Designing a minibinder against a bacterial PAS domain-containing protein

The binder covered a surface of this bacterial PAS domain-containing protein made up of a helix bearing tyrosine, methionine and leucine side chains, a neighbouring strand, and two short helices that each present a proline.

Target sequence: MKAEKDLFDIFEKDRSYQYIMKRLLEASMEESYNSIMITEAGPGYPIIYVNPAFSELTGYAPREVMGKSPSILQGPKTDKAVIDRLDTDLARGKVFHGQAINYRKDGSEFMMQWKIAPIRNEKDETTHYLAIQKLVFK

Starting 64-residue binder: MKEEIRKLHKEIKELGFEYVFLDKNGKVISLEEMLDTSSEETLKEVLEIFKLDKKFLERRKAKQ

Co-folded model of the target and the binder:
Amino acid sequence: MKAEKDLFDIFEKDRSYQYIMKRLLEASMEESYNSIMITEAGPGYPIIYVNPAFSELTGYAPREVMGKSPSILQGPKTDKAVIDRLDTDLARGKVFHGQAINYRKDGSEFMMQWKIAPIRNEKDETTHYLAIQKLVFK
Amino acid sequence: MKEEIRKLHKEIKELGFEYVFLDKNGKVISLEEMLDTSSEETLKEVLEIFKLDKKFLERRKAKQ
Repeated sequence: MKAEKDLFDIFEKDRSYQYIMKRLLEASMEESYNSIMITEAGPGYPIIYVNPAFSELTGYAPREVMGKSPSILQGPKTDKAVIDRLDTDLARGKVFHGQAINYRKDGSEFMMQWKIAPIRNEKDETTHYLAIQKLVFK
Repeated sequence: MKEEIRKLHKEIKELGFEYVFLDKNGKVISLEEMLDTSSEETLKEVLEIFKLDKKFLERRKAKQ
């Protein structure tokens, strides 16, 4: 039921950035205003955007995470098999859906459920990833 | 439209959230540089995103 949001992909003339902003706006307008992160698709998935809900969820300000890997949220109890599947799904151009323990800036753990979808340019090349995160209570 | 974005940016900062803007090479740039180098279409999207972010921050502050 919660299918991908690519139904409104619009051909844009020239820019990955325009695709990023469109996908960010769509994600921001979802029913529940969720934590959002956008990364580059290159090595380490450097973070380029987080929204206010991300900061509330994780305790990190944008300046503390920009350019860093999302792996900064991982820790001892983070299920490595989930992270390995994430890497595999993204390498295959698929949307990732998963759930694993992550850690806030203050070290407290939380169960994070999240999905990651590719953002592609007009040549169908993945340039960025859009991540939407939710807090799951046990 | 740029002036409205400037106003929203200031209000969001006063609510406790400060954006980091990057150019296409990953270099940190100022709000003014982002405004000066972005297309009108991009700025329309920035405006709407900032409105939604402000709304969330206001709701969060009101519930504290």

All structures and binding effects here were computed, not measured. At the start, the binder's third helix ran from target Tyr17 past Leu25 to Pro52 and Glu56, while a binder loop spanning Phe17 to Leu22 covered the strand and short helices. Each variant was made from, and compared with, the best design so far.

1. With F17M installed, the binder was predicted to be far inferior. Binder Phe17 had rested against target Asn51, Pro52, Ser55 and Pro62, whereas the methionine variant could not be placed reliably. Aromatic rings stack well on prolines, which a flexible thioether probably could not reproduce.

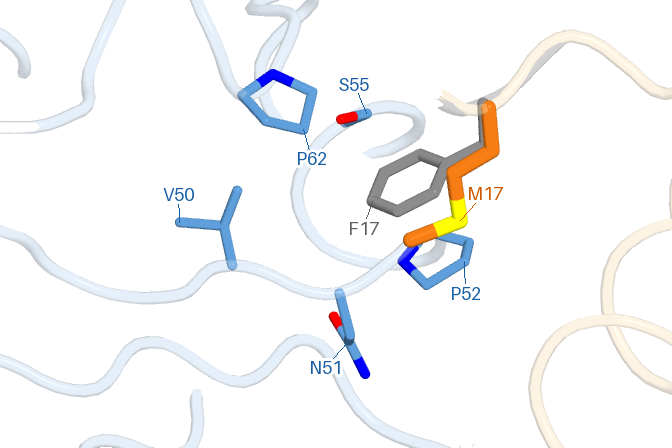
F17M laid onto the earlier pose near target Pro52 and Pro62, with the old side chain gray, the new one orange and target residues blue. In every panel, a dashed line is a polar contact in that particular model; only those that persist from model to model count as bonds in the text.

2. For E45D/R60Y, both in the third helix, predicted binding was roughly preserved. The shorter binder Asp45 kept target Leu25 but lost Met21 and Lys22, while binder Tyr60 added a hydrogen bond to target Glu56. The effects may have cancelled, and neither replacement was kept.

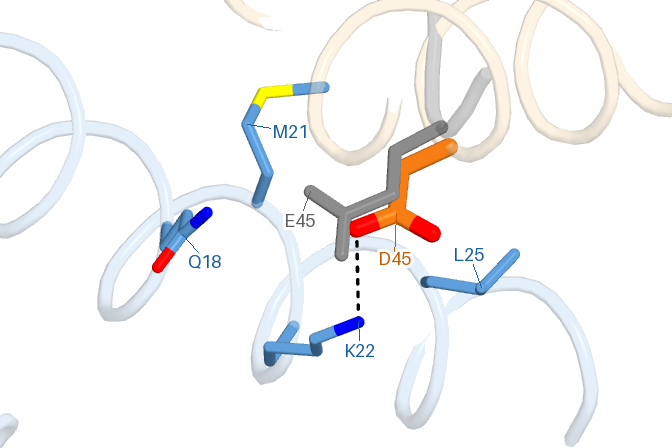
E45D beside target Met21, Lys22 and Leu25.

3. Modelling suggested that, upon T37W, the binder gained affinity. Neither side chain at this second-helix position touched the target consistently, and binder Glu45 lost its contact with target Lys22, so the contacts did not explain the gain. T37W was carried forward.

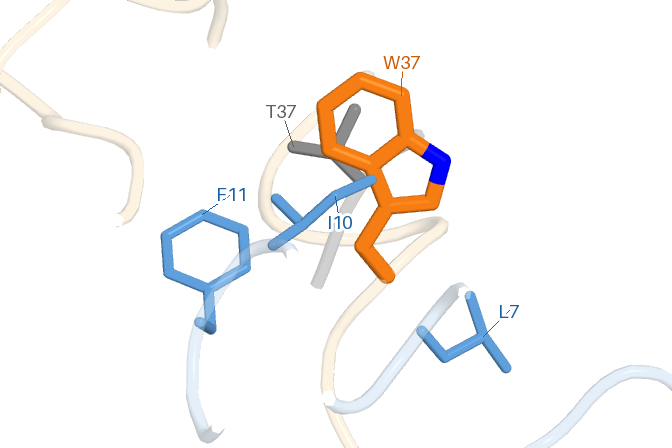
T37W with target Leu7, Ile10 and Phe11.

4. When introduced into the third helix, L57A impaired predicted binding. Binder Leu57 had leaned on target Pro52, which alanine was apparently too short to reach. The binder shifted and its Glu48 met target Leu25, but this did not make up the loss.

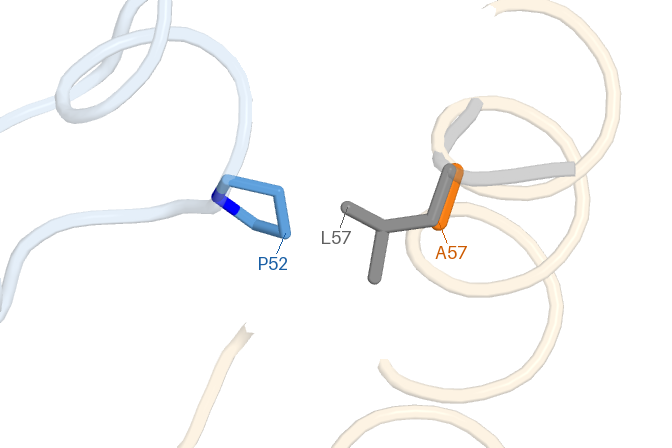
L57A beside target Pro52.

5. The F17S/S38Y replacements sharply reduced predicted affinity, leaving no dependable pose. Serine stripped the binder loop of the ring that had covered target Pro52 and Pro62. That seemed the likelier cause, since binder Ser38 had lacked a lasting contact, although the new tyrosine may have contributed.

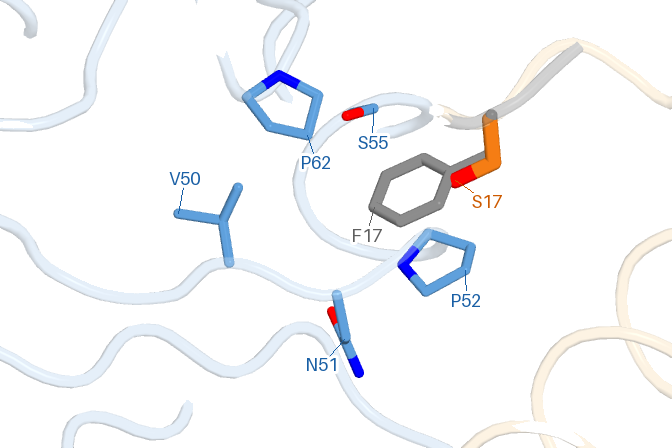
F17S laid onto the earlier pose near target Pro52, Ser55 and Pro62.

6. With F17L in place, the design was expected to be a much poorer binder. No convincing complex emerged. Leucine is hydrophobic but branched, so the patch around target Pro52 and Pro62 seemed to need a flat ring as well as nonpolar surface.

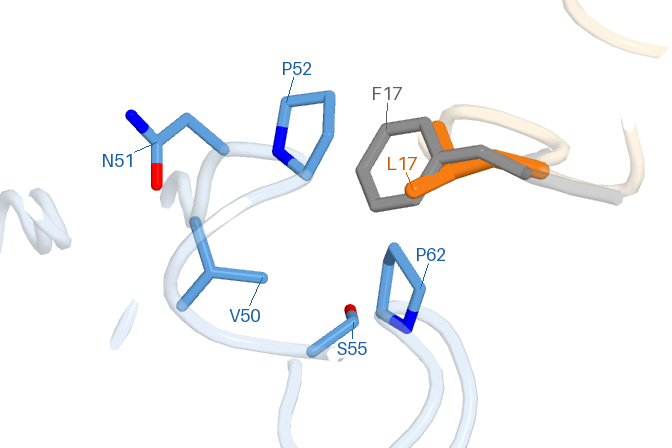
F17L with target Asn51, Pro52, Ser55 and Pro62.

7. For F17W/E33I, computed binding was greatly diminished, and the binder's placement became uncertain. Tryptophan is aromatic, but may have been too large for the site by target Pro52. Binder Glu33, in the second helix, had made no regular contact, though its replacement could not be cleared of blame.

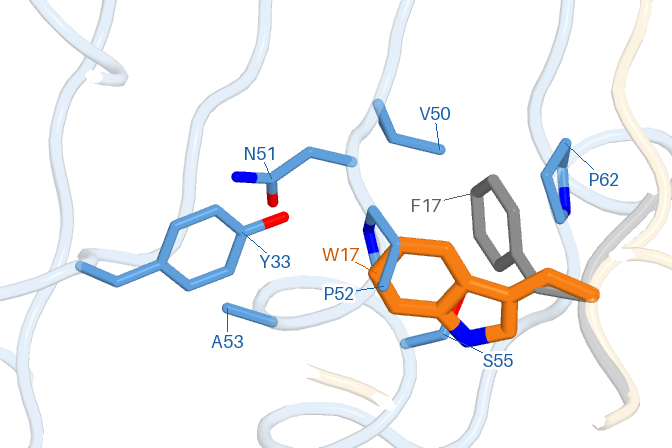
F17W laid onto the earlier pose near target Tyr33, Pro52 and Pro62.

8. Modelling suggested that, upon F17L/I49H, the binder lost much of its affinity, with no reliable pose. F17L had already done similar damage alone. Binder Ile49 had nestled against target Leu24 and Leu25, an unlikely home for polar histidine, but any separate cost was masked.

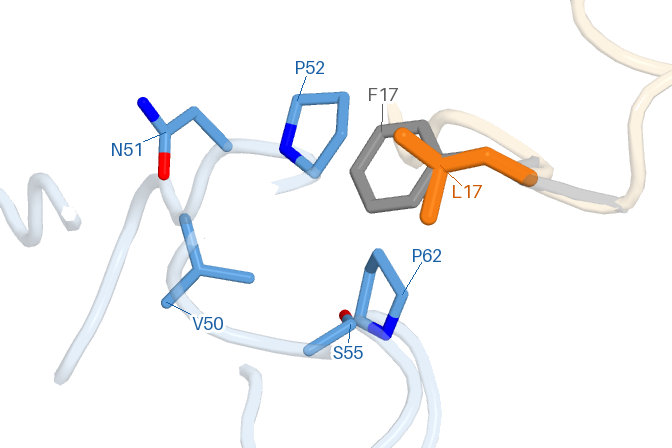
F17L laid onto the earlier pose near target Pro52 and Pro62.

9. Introduced together, E45Y/R60M improved predicted binding. Binder Tyr45 kept target Met21 and Leu25 and added Gln18 and Lys22, plausibly because a broad ring can cover more of the helix. Binder Met60 stayed against target Glu56, giving up the salt bridge that arginine had been making. Binder Glu41 and Glu48 picked up target Gln18 and Leu25 respectively, while binder Leu52 lost target Met29. Both replacements were kept, with their individual shares unknown.

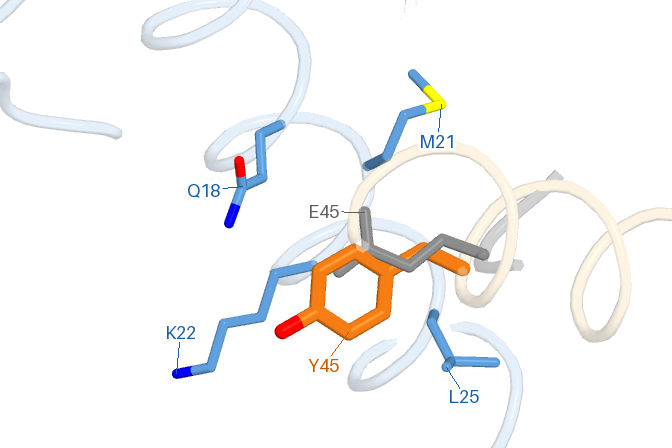
E45Y with target Gln18, Met21, Lys22 and Leu25.

10. The I49T/D53F pair in the third helix greatly reduced modelled affinity and gave no trustworthy complex. Threonine offered less nonpolar surface to target Leu24 and Leu25, and phenylalanine could not make binder Asp53's hydrogen bond to target Tyr33. Either change might have been responsible.

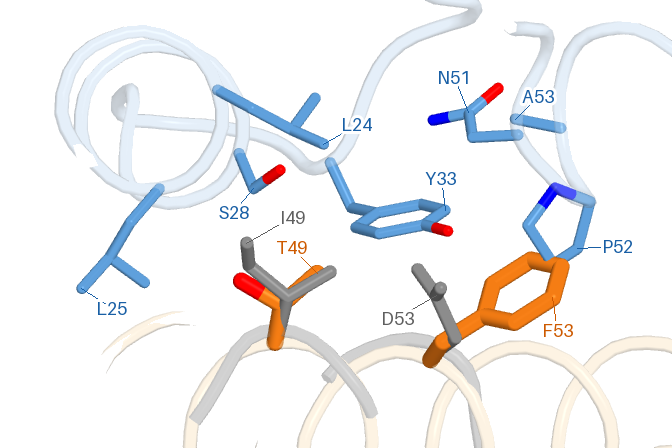
I49T/D53F laid onto the earlier pose near target Leu24, Leu25, Tyr33 and Pro52.

11. With F17Y/V20L installed, the binder was predicted to be about equivalent. Binder Tyr17 kept phenylalanine's contacts and added a hydrogen bond to the backbone of target Val50, consistent with a preference for a six-membered ring. Binder Leu20 held target Met66 but lost Pro62 and Arg63. Nearby, binder Leu22 gained target Met66 and binder Tyr19 lost target Tyr49. The pair was not adopted.

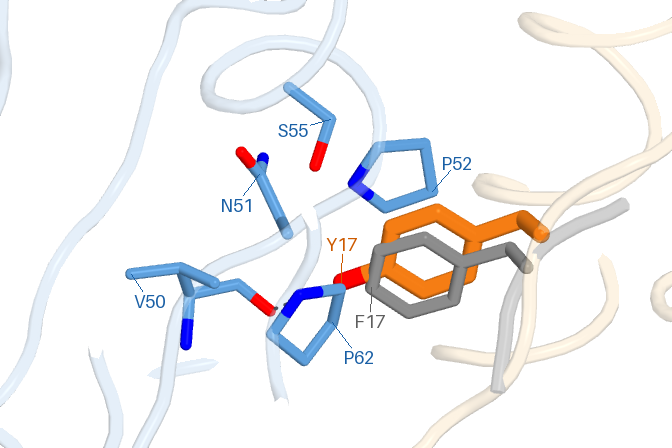
F17Y with target Val50, Pro52 and Pro62.

12. For S39K/Y45N, predicted binding fell steeply, and no clear pose remained. Binder Ser39, in the loop before the third helix, had hydrogen-bonded to target Asp14 and Gln18. Lysine removed its hydroxyl, while asparagine removed the ring lying over target Met21 and Leu25, so both were plausible causes.

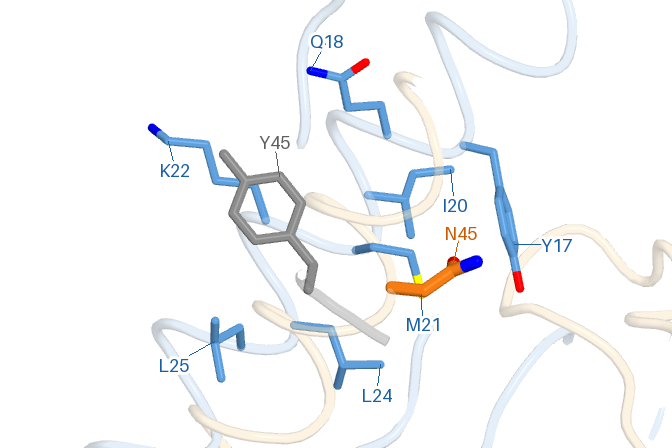
Y45N laid onto the earlier pose near target Gln18, Met21, Lys22 and Leu25.

13. Modelling suggested a large loss of affinity upon V20F/S38K. Binder Phe20 kept target Arg63 and Met66 but lost Pro62. Binder Lys38 settled against target Tyr17, where serine had only grazed Asp14 and Tyr17. These modest changes did not explain so large a drop, especially as variant 11 had also lost that proline contact.

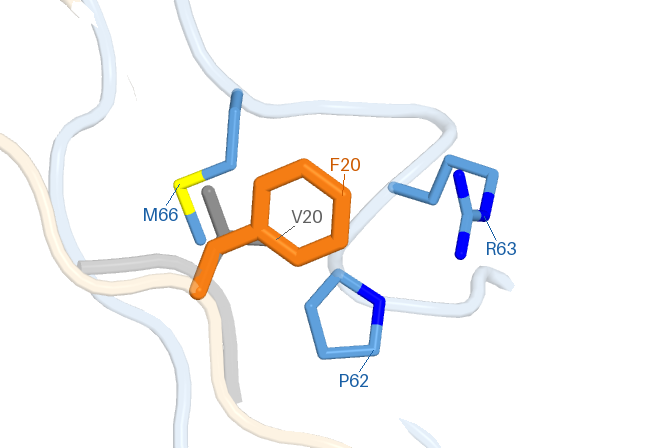
V20F with target Pro62, Arg63 and Met66.

14. When introduced into this binder, F17L/F56M severely impaired predicted binding and left the pose unresolved. Binder Phe56, in the third helix, had covered target Tyr33, Pro52, Ala53 and Glu56, so two rings around that proline went at once. Since F17L was damaging alone, this said little about methionine at position 56.

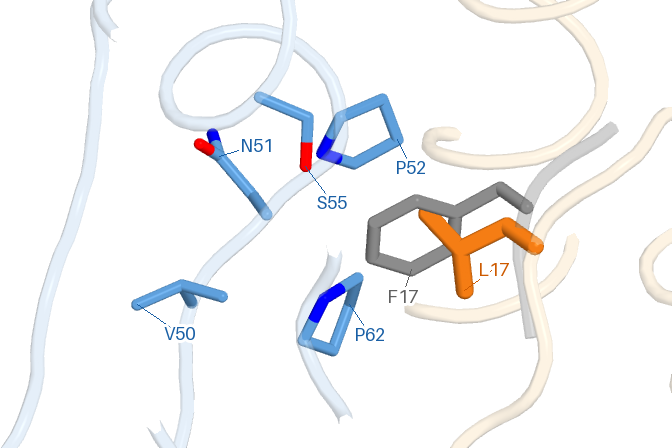
F17L with target Asn51, Pro52 and Pro62.

15. The S39L replacement greatly reduced predicted affinity, with no credible complex. Binder Ser39 had bonded to target Asp14 through both backbone and side chain, and also to Gln18. Leucine is bulkier and has no hydroxyl, suggesting that this loop position needed a small, polar residue.

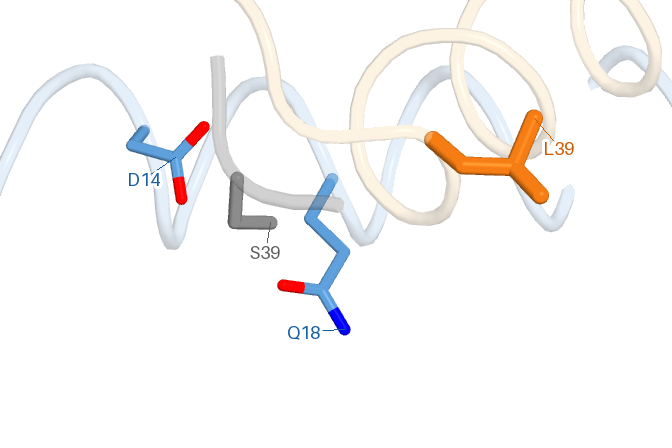
S39L laid onto the earlier pose near target Asp14 and Gln18.

16. With F21V/S38A installed, the binder was predicted to be superior. Both loop residues stayed peripheral: binder Val21 brushed target Tyr17, Ile48 and Tyr49, where phenylalanine had made no lasting contact, and binder Ala38 just reached target Asp14. However, binder Leu22 gained a backbone-to-backbone hydrogen bond with target Ile48 and contact with Met66, and binder Trp37 met target Asp14. The smaller side chains may have let their neighbours settle closer. Both were carried forward.

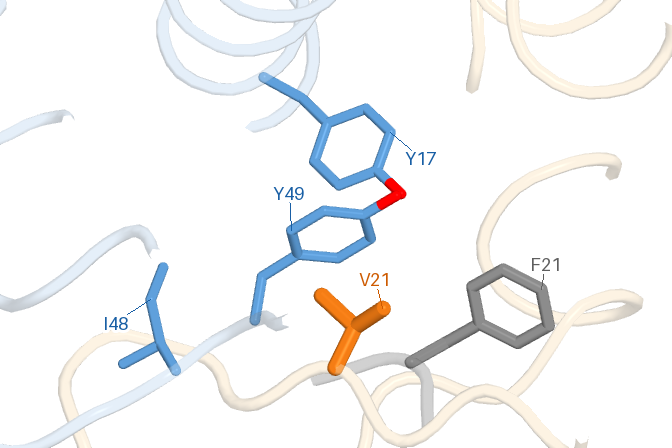
F21V with target Tyr17, Ile48 and Tyr49.

17. For L22D, computed binding was drastically diminished, and the binder had no well-defined placement. Binder Leu22 had lain against target Ile48 and Met66. Burying a charge there would be costly, and might also have disturbed the backbone hydrogen bond to the strand.

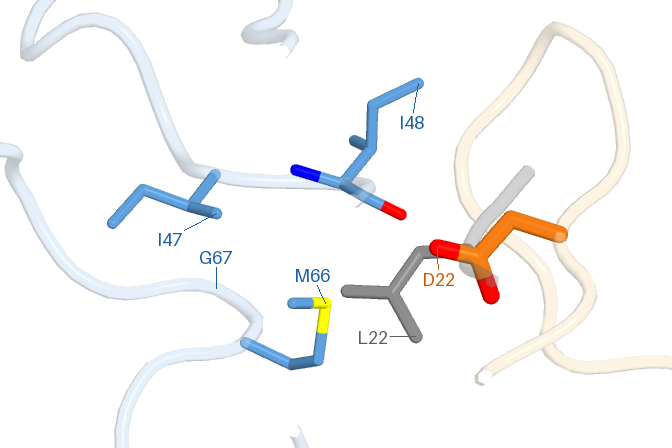
L22D laid onto the earlier pose near target Ile48 and Met66.

18. Modelling suggested that, upon E18D, the binder roughly retained its affinity. Both acidic side chains only skimmed target Pro62 from the binder loop, so their length probably mattered little. The replacement was not kept.

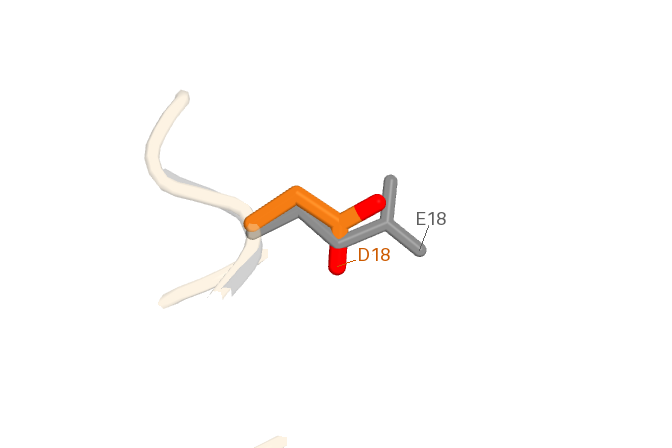
E18D, with no target residue close enough to be drawn.

The best design overall was variant 16, carrying F21V/T37W/S38A/E45Y/R60M. It was predicted to bind far better than the start, with a confidently modelled interface.

Final sequence: MKEEIRKLHKEIKELGFEYVVLDKNGKVISLEEMLDWASEETLKYVLEIFKLDKKFLERMKAKQ

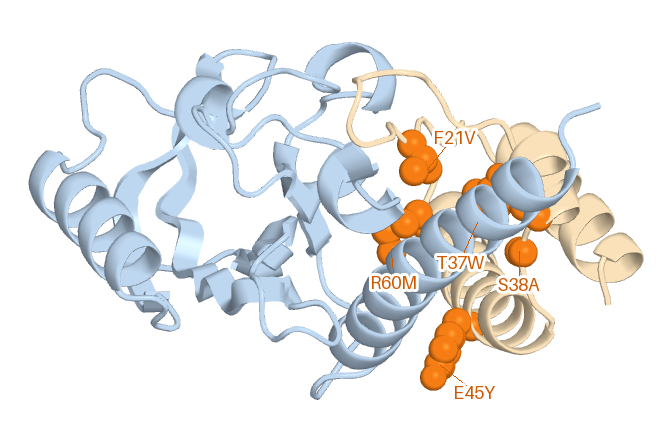
The final complex, with the target pale blue, the binder pale orange and side chains that differ from the start as orange spheres.

In the binder loop, the predictions favored phenylalanine at position 17 against target Pro52 and Pro62, with tyrosine tolerated alongside V20L. They also favored hydrophobic Leu22 on the target strand, and neither variant that enlarged binder Val20 did better. The smaller binder residues Val21 and Ala38 helped as a pair.

Along the target helix, the predictions favored a small hydrogen-bonding binder Ser39 at target Asp14, and a large binder Trp37, which finally lay against target Ile10, Lys13, Asp14 and Tyr17. Binder Tyr45, favored together with Met60, joined Ile49 over target Met21 and Leu25. Binder Asp53 bonded to target Tyr33, while binder Phe56 and Leu57 covered target Pro52, although binder positions 49, 53 and 56 were never tested alone.

The clearest things to avoid in the binder, by these predictions, were a nonaromatic residue at 17, an acidic one at 22, a bulky nonpolar one at 39 and a shortened side chain at 57.